The starting design was an antibody Fv modelled against an SH3b domain-containing protein from Nitrospirota, sitting across the target's loops and neighbouring strands. Treat every structure here as computed and every effect on binding as predicted rather than measured.

Target sequence: MRDVDGDVHWIYKKLITKKYKCAVVKTDTANVRTGPGTGYGQNSFSPAQKYDSFKIVQTKSSWVKVVDEFGDRGWIFKNLLWIQ

Starting design: VH: QVQLQQSDAELVKPGASVKISCKASGYTGTRLIIHWVKQKPEQGLEWIGYINVRNGLKKYNEKFKGKATLTADKSSSTAYMQLNSLTSEDSAVYFCKMSPPHYWGQGTTLTVSS VL: DIVMTQSQKFMSTSLGNRVSVTCKASQNVDEAVAWFQQKPGQSPKTLIYSASKRYSGVPDRFTGSGSGTDFTLTINNVQSEDLAEYFCQQSEDDALTFGGGTKLEIK

Backbone model:
């Protein structure tokens, strides 16, 4: 609720920092790769499951680097995600 | 509540093989990634590799390819590491660990003695 | 391979003091660093993950900081039970690599 509760200072501070976006896996599974491209192999976290949610920490072309609350990280193809 | 229980200490002769187990309990996550780590006295920690117990994906540190073989039993949430062609250089404490969450097994001491 | 370097192998301090254990990565690892405590004869115990997040049950006097290549574990108000070896670990790539360890002695 903090993002929507009308706290103008909190919302304003979030808007002026580096854009923080969330990603949610919309497909049944999504490969999580060691780099931004199909030429990179899957990592130990792969595959992500539907509805897994992440903080977006970098975007390169059609690839998004994500990290979860536990520190799991990697690159996912953008079209496999709901991004907001 | 999450526990990684490793098999008992082993005393073996050079040239033998050993298989160390690591059973996860109290864990309900959809992924179970078990890393294996070697620690010799007064030497640091060395990563051997990992296995995803749920789907069998694995990766080895190049140094340990041919030495270590990682397998898993999904139904019992157990990872295994087999060490082959043992020498005195393989004498160490071997840990399994989840990552994440970051839980460590209690360690399995392997002694290779002639 | 990403090399994690702990330049201090040994540190000595007194009860109640503040100590800082440092760890340097050979390339950018963002915040993918964990810190472990290992007492003689025991398995490692996780203190910090994601560079600065304290693991459940870890006392407030342990704090982690840093991002990129330079990381610090700070122990405030050092207690006798803090006698241990401390390791950093990176997990930015799909492999784990560990620092060489820093042994903390309390005089």
């Amino acid at each position: 609720m903090r993002d929507v509760d009308g706290d103008v200072h909190w919302i304003y501070k979030k808007l002026i920092t580096k854009k923080y976006k969330c990603a949610v896996v919309k497909t049944d599974t999504a490969n999580v790769r060691t780099g931004p491209g199909t030429g990179y192999g899957q990592n130990s976290f792969s595959p992500a499951q539907k509805y897994d949610s992440f903080k977006i920490v970098q975007t390169k072309s059609s690839w998004v680097k994500v990290v979860d609350e536990f520190g799991d990280r990697g690159w996912i193809f953008k079209n496999l995600l709901w991004i907001q | 509540q999450v526990q990684l229980q490793q098999s008992d200490a082993e005393l073996v002769k050079p040239g033998a093989s050993v298989k160390i187990s690591c059973k996860a309990s109290g864990y309900t996550g959809t992924r179970l990634i078990i890393h294996w780590v070697k620690q010799k006295p007064e030497q640091g920690l060395e990563w051997i590799g990992y296995i995803n117990v749920r789907n069998g994906l694995k990766k080895y540190n190049e140094k340990f390819k041919g030495k270590a073989t990682l397998t898993a039993d999904k139904s019992s949430s157990t990872a295994y590491m087999q060490l082959n062609s043992l020498t005195s250089e393989d004498s160490a404490v071997y840990f399994c660990k989840m990552s994440p969450p970051h839980y460590w097994g209690q360690g399995t001491t392997l002694t290779v003695s002639s | 391979d990403i090399v994690m370097t702990q330049s201090q192998k040994f540190m000595s301090t007194s009860l109640g003091n503040r100590v800082s254990v440092t760890c340097k990565a050979s390339q950018n690892v963002d915040e993918a660093v964990a810190w472990f405590q290992q007492k003689p004869g025991q398995s490692p115990k996780t203190l910090i993950y994601s560079a600065s997040k304290r693991y459940s049950g870890v006392p407030d006097r342990f704090t982690g900081s840093g991002s990129g290549t330079d990381f610090t574990l700070t122990i405030n108000n050092v207690q006798s039970e803090d006698l241990a070896e401390y390791f950093c670990q990176q997990s930015e790539d799909d492999a784990l690599t560990f620092g060489g360890g820093t042994k903390l002695e309390i005089k």

Numbering runs sequentially along each chain; H: and L: mark the binder's heavy and light chains, and target residues have no prefix. H:I33, H:Y50 and L:D94 gathered around S44, while H:P100 and L:Y49 lay against F70. Salt bridges joined H:R31 to D52, L:D30 to K65, and L:E92 to K65 and R73.

The model suggested that P to I at position H:100, in CDR-H3, left affinity lower than in the starting design. The proline had rested on F70 and D72, and the mutant could not be placed reliably. Isoleucine is also nonpolar, so the ring's shape or its restraint of the backbone may have mattered.

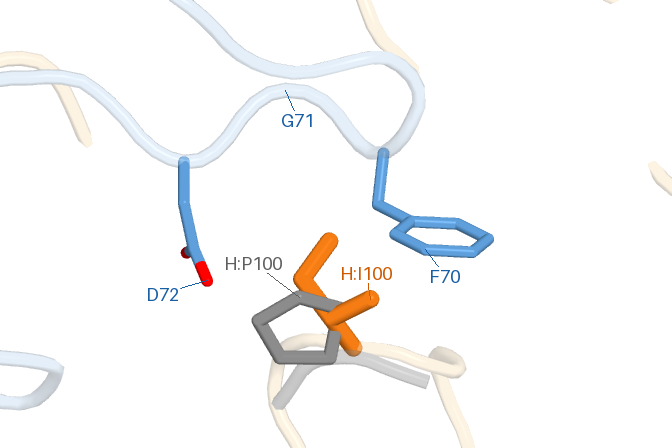
P to I at H:100 beside F70, G71 and D72, with the old side chain gray, the new one orange and target residues blue. In every panel, a dashed line is a polar contact in that particular model; some don't hold up in repeat predictions, and the text doesn't count them.

Y to R at position H:50 (CDR-H2) with S to T at position L:91 (CDR-L3) sent predicted binding far down against the running best. The tyrosine had packed on S44 and hydrogen-bonded to its backbone, whereas the serine only grazed R73. No dependable pose emerged. Losing the aromatic contact was a plausible cause, but the mutations were not separated.

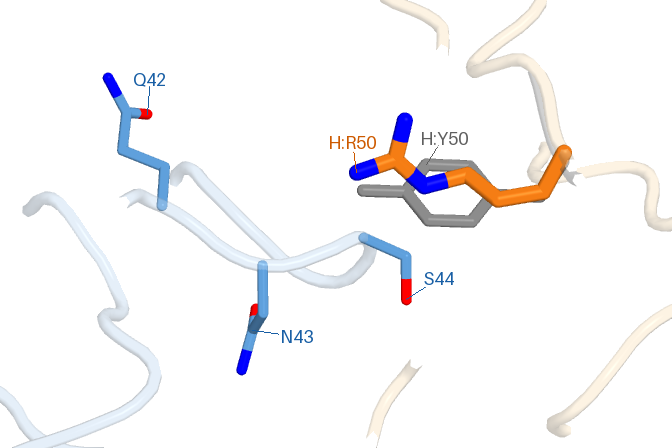
Y to R at H:50, laid onto the earlier pose, with Q42, N43 and S44.

After D to T at position L:94, in CDR-L3, computed affinity worsened sharply. The aspartate had lain against N43 and S44, hydrogen-bonding to the latter's backbone and side chain. Threonine, uncharged and branched, probably could not reproduce that fit, and the binder's placement became uncertain.

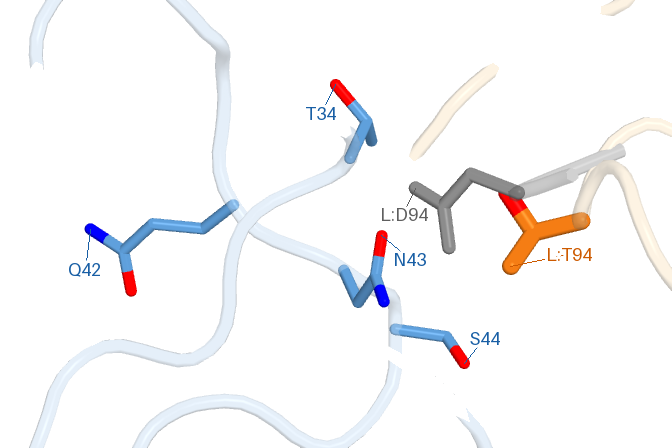
D to T at L:94 with T34, Q42, N43 and S44.

The mutant combining L to I at position H:57 (CDR-H2) and K to N at position L:53 (CDR-L2) registered a fall in predicted affinity. The leucine had only brushed Q42 and S46, while the lysine had donated a hydrogen bond to the backbone of E69. The shorter asparagine might not reach that far, though the unresolved pose left either mutation suspect.

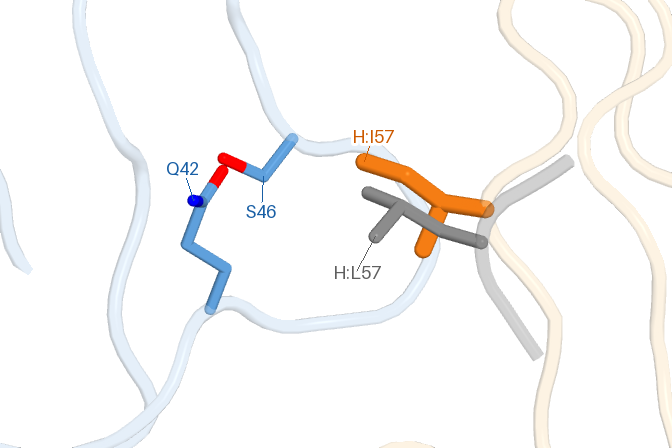
L to I at H:57 with Q42 and S46.

D to S at position L:93, in CDR-L3, was expected to raise affinity. Neither residue touched the target steadily, and the mutant lost both the packing of L:Y49 on F70 and the hydrogen bond from L:D94 to the S44 side chain. The contacts thus did not explain the gain. This mutant became the running best.

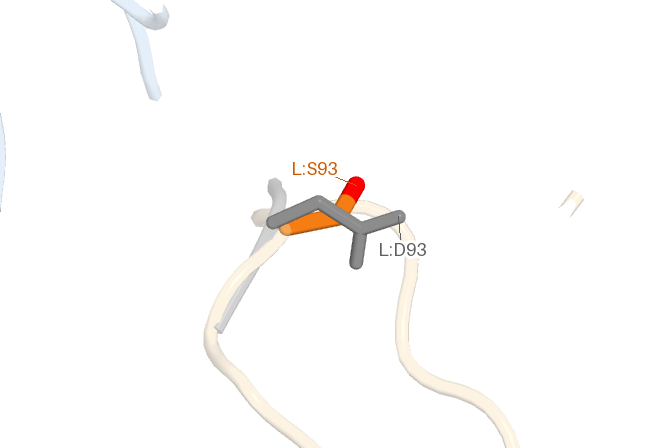
D to S at L:93, with no target residue near enough to draw.

Modelling indicated that R to S at position H:31, in CDR-H1, left affinity lower than before. Arginine had paired with D52, packed on F45 and hydrogen-bonded to its backbone; serine made no lasting contact. New contacts from H:I33 to F45 and from H:N52 to the S44 backbone apparently could not replace a long, positive side chain.

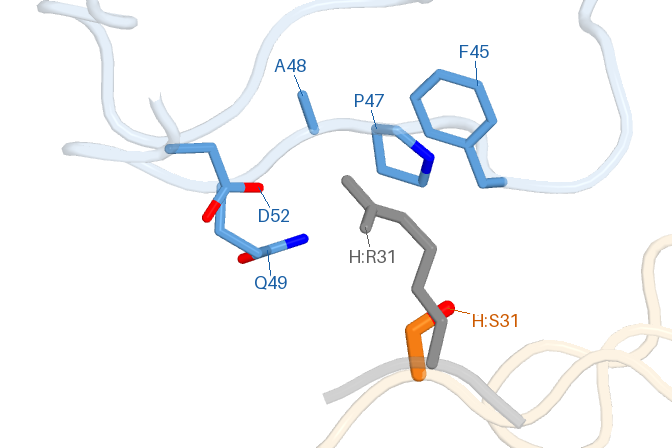
R to S at H:31 with F45, P47, A48, Q49 and D52.

With I to R at position H:33, also in CDR-H1, predicted binding went down. Isoleucine had simply packed on S44. Arginine kept that contact, hydrogen-bonded to S44, reached F45 and formed a salt bridge with D72; H:P100 also met G71, and L:D94 regained its lost hydrogen bond. These additions did not account for the decline, which may have reflected the cost of burying a charge.

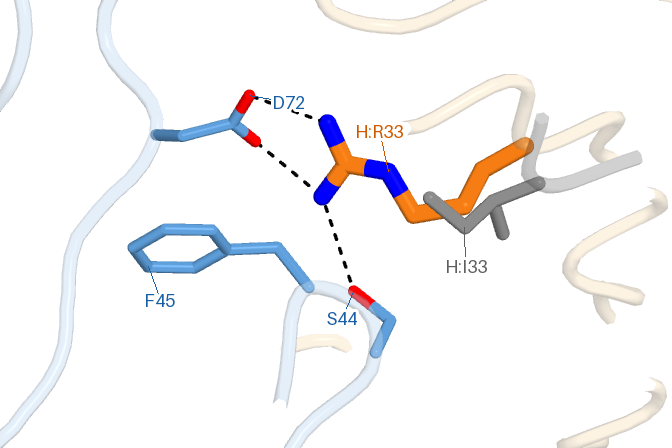
I to R at H:33 with S44, F45 and D72.

Computed affinity worsened greatly on mutating E to R at position L:92, in CDR-L3. Glutamate had formed salt bridges with K65 and R73, and the mutant found no convincing pose. Reversing the charge presumably turned attraction into repulsion.

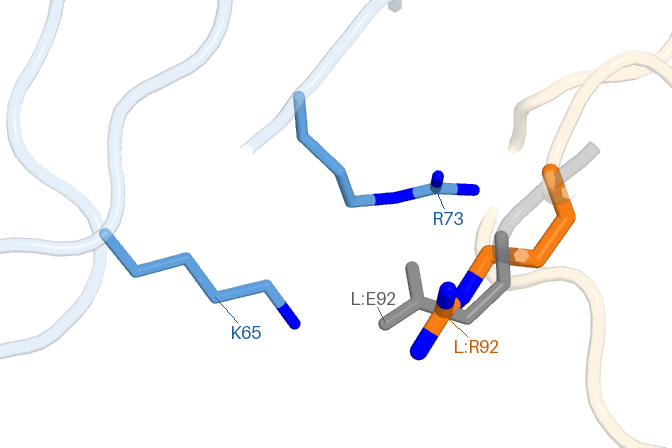
E to R at L:92 with K65 and R73.

Y to E at position H:50, together with S to D at position L:50 (CDR-L2), marked a steep drop in predicted affinity. The tyrosine's hold on S44 was again removed, and an acid replaced a serine that had skimmed G71, between the acidic E69 and D72. Either change could have unsettled the pose, though both mutants lacking H:Y50 had now fared badly.

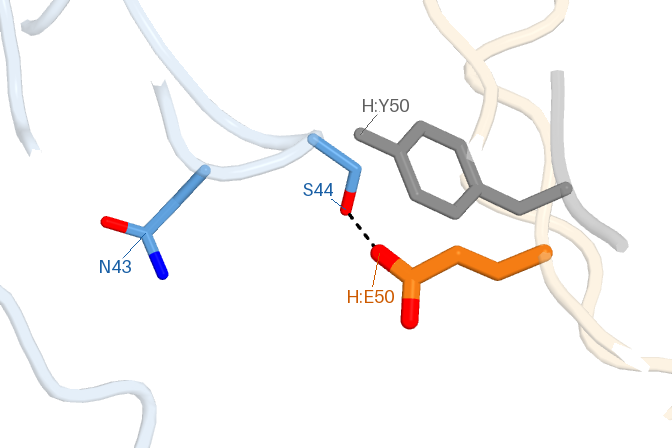
Y to E at H:50 with N43 and S44.

D to I at position L:94 was expected to lower affinity severely. Isoleucine's side chain could not replace the aspartate's hydrogen bond to the S44 backbone, and no trustworthy pose was obtained. Like threonine, it also brought a branch close to the main chain, perhaps crowding N43 and S44.

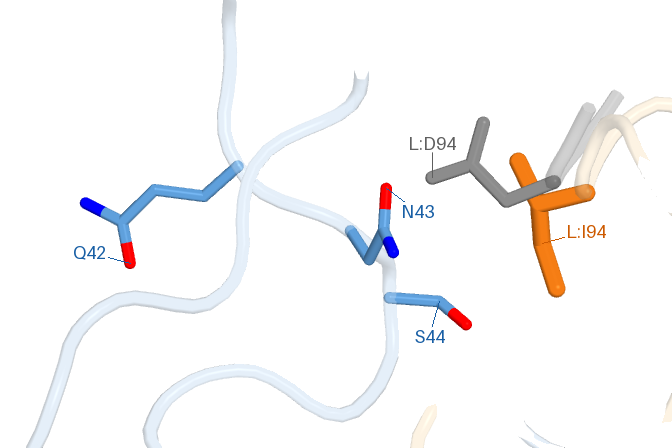
D to I at L:94 with Q42, N43 and S44.

According to the model, N to T at position H:52, in CDR-H2, weakened binding. Asparagine had lightly touched S44 and S46, and threonine only S44. So small a difference explained little, although the amide may have suited this polar loop better.

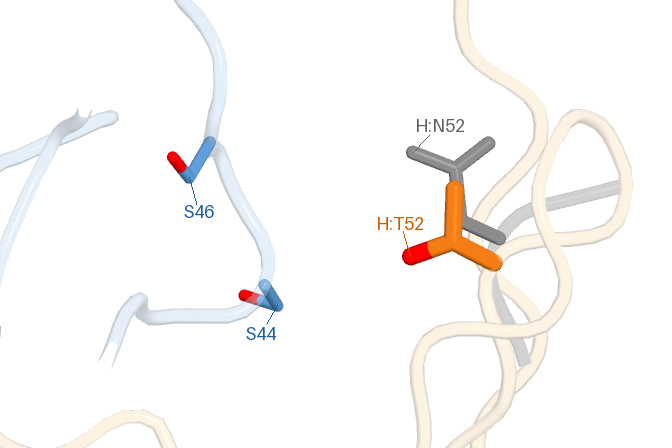
N to T at H:52 with S44 and S46.

L to F at position H:32 (CDR-H1) with P to W at position H:101 (CDR-H3) moved predicted binding up. Position H:32 had no steady target contact before or after, but tryptophan packed on F70 and G71, where proline had made none. Elsewhere, H:R31 gained a salt bridge with D68, H:I33 reached F45, and H:N52 bonded to the S44 backbone. Aromatic packing was an attractive explanation, but neither mutation was tested alone. Both were carried forward.

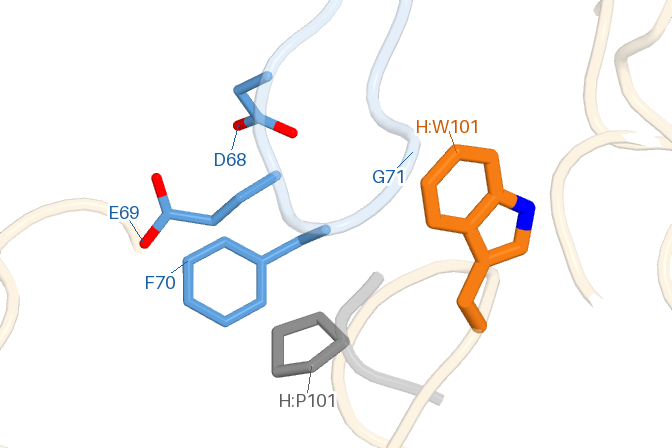
P to W at H:101, the old binder laid onto the new pose, with D68, E69, F70 and G71.

Following D to S at position L:94, computed affinity worsened. Serine kept none of the aspartate's steady contacts with N43 and S44. Since an unbranched residue also fell short, the carboxylate's reach and hydrogen bonding seemed the likeliest need here.

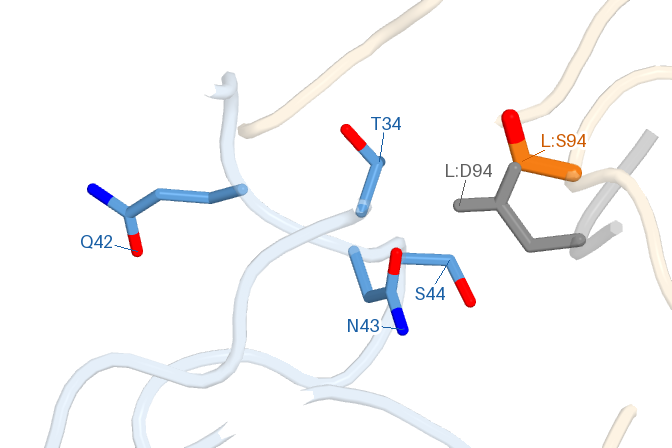
D to S at L:94 with T34, Q42, N43 and S44.

W to F at position H:101 registered as roughly flat in predicted affinity. Phenylalanine still packed on F70, though the contact with G71 lapsed, as did one between H:L57 and S44. A smaller aromatic ring apparently sufficed, but the running best retained tryptophan.

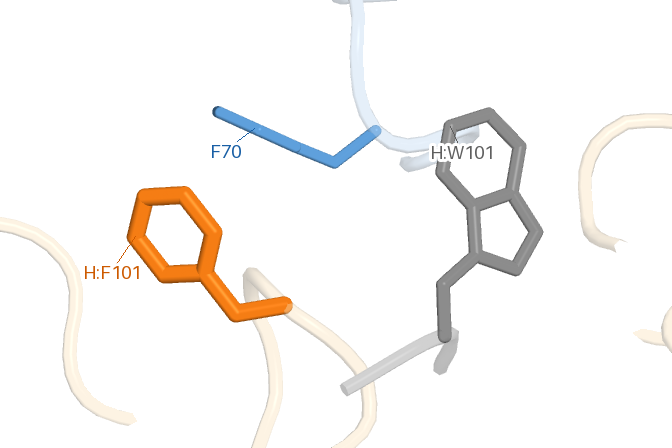
W to F at H:101, the old binder laid onto the new pose, with F70.

S to Q at position H:99, in CDR-H3, was expected to strengthen binding. Serine had rested against F70; glutamine instead packed on D72 and hydrogen-bonded to both S44 and D72. Its longer, neutral side chain seemed suited to linking these separate stretches of the target, and the mutation was kept.

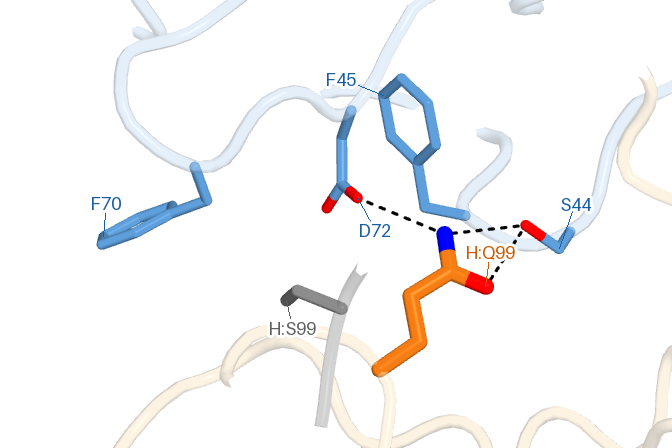
S to Q at H:99 with S44, F45, F70 and D72.

That mutant was the best overall, carrying S at L:93, F at H:32, Q at H:99 and W at H:101. It had a confidently modelled interface and was predicted to bind far better than the starting design.

Final design: VH: QVQLQQSDAELVKPGASVKISCKASGYTGTRFIIHWVKQKPEQGLEWIGYINVRNGLKKYNEKFKGKATLTADKSSSTAYMQLNSLTSEDSAVYFCKMQPWHYWGQGTTLTVSS VL: DIVMTQSQKFMSTSLGNRVSVTCKASQNVDEAVAWFQQKPGQSPKTLIYSASKRYSGVPDRFTGSGSGTDFTLTINNVQSEDLAEYFCQQSESDALTFGGGTKLEIK

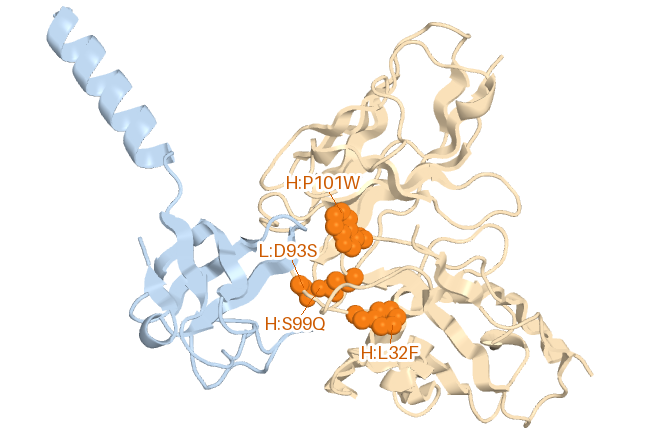
The final complex, with the target pale blue, the binder pale orange and side chains that differ from the start as orange spheres.

On this target, the predictions favor a close fit around S44: aspartate at L:94, asparagine at H:52, nonpolar isoleucine at H:33, glutamine at H:99 reaching across to D72 and, on evidence from paired mutations, tyrosine at H:50. They favor rings against F70, with proline at H:100 and tryptophan or phenylalanine at H:101. Charges are best matched, with arginine at H:31 facing D52, D68 and D72, and an acid at L:92, accompanied by L:D30, facing K65 and R73. The predictions argue against reversing the charge at L:92, shortening H:R31, replacing L:D94, or placing arginine at H:33 merely because it adds contacts.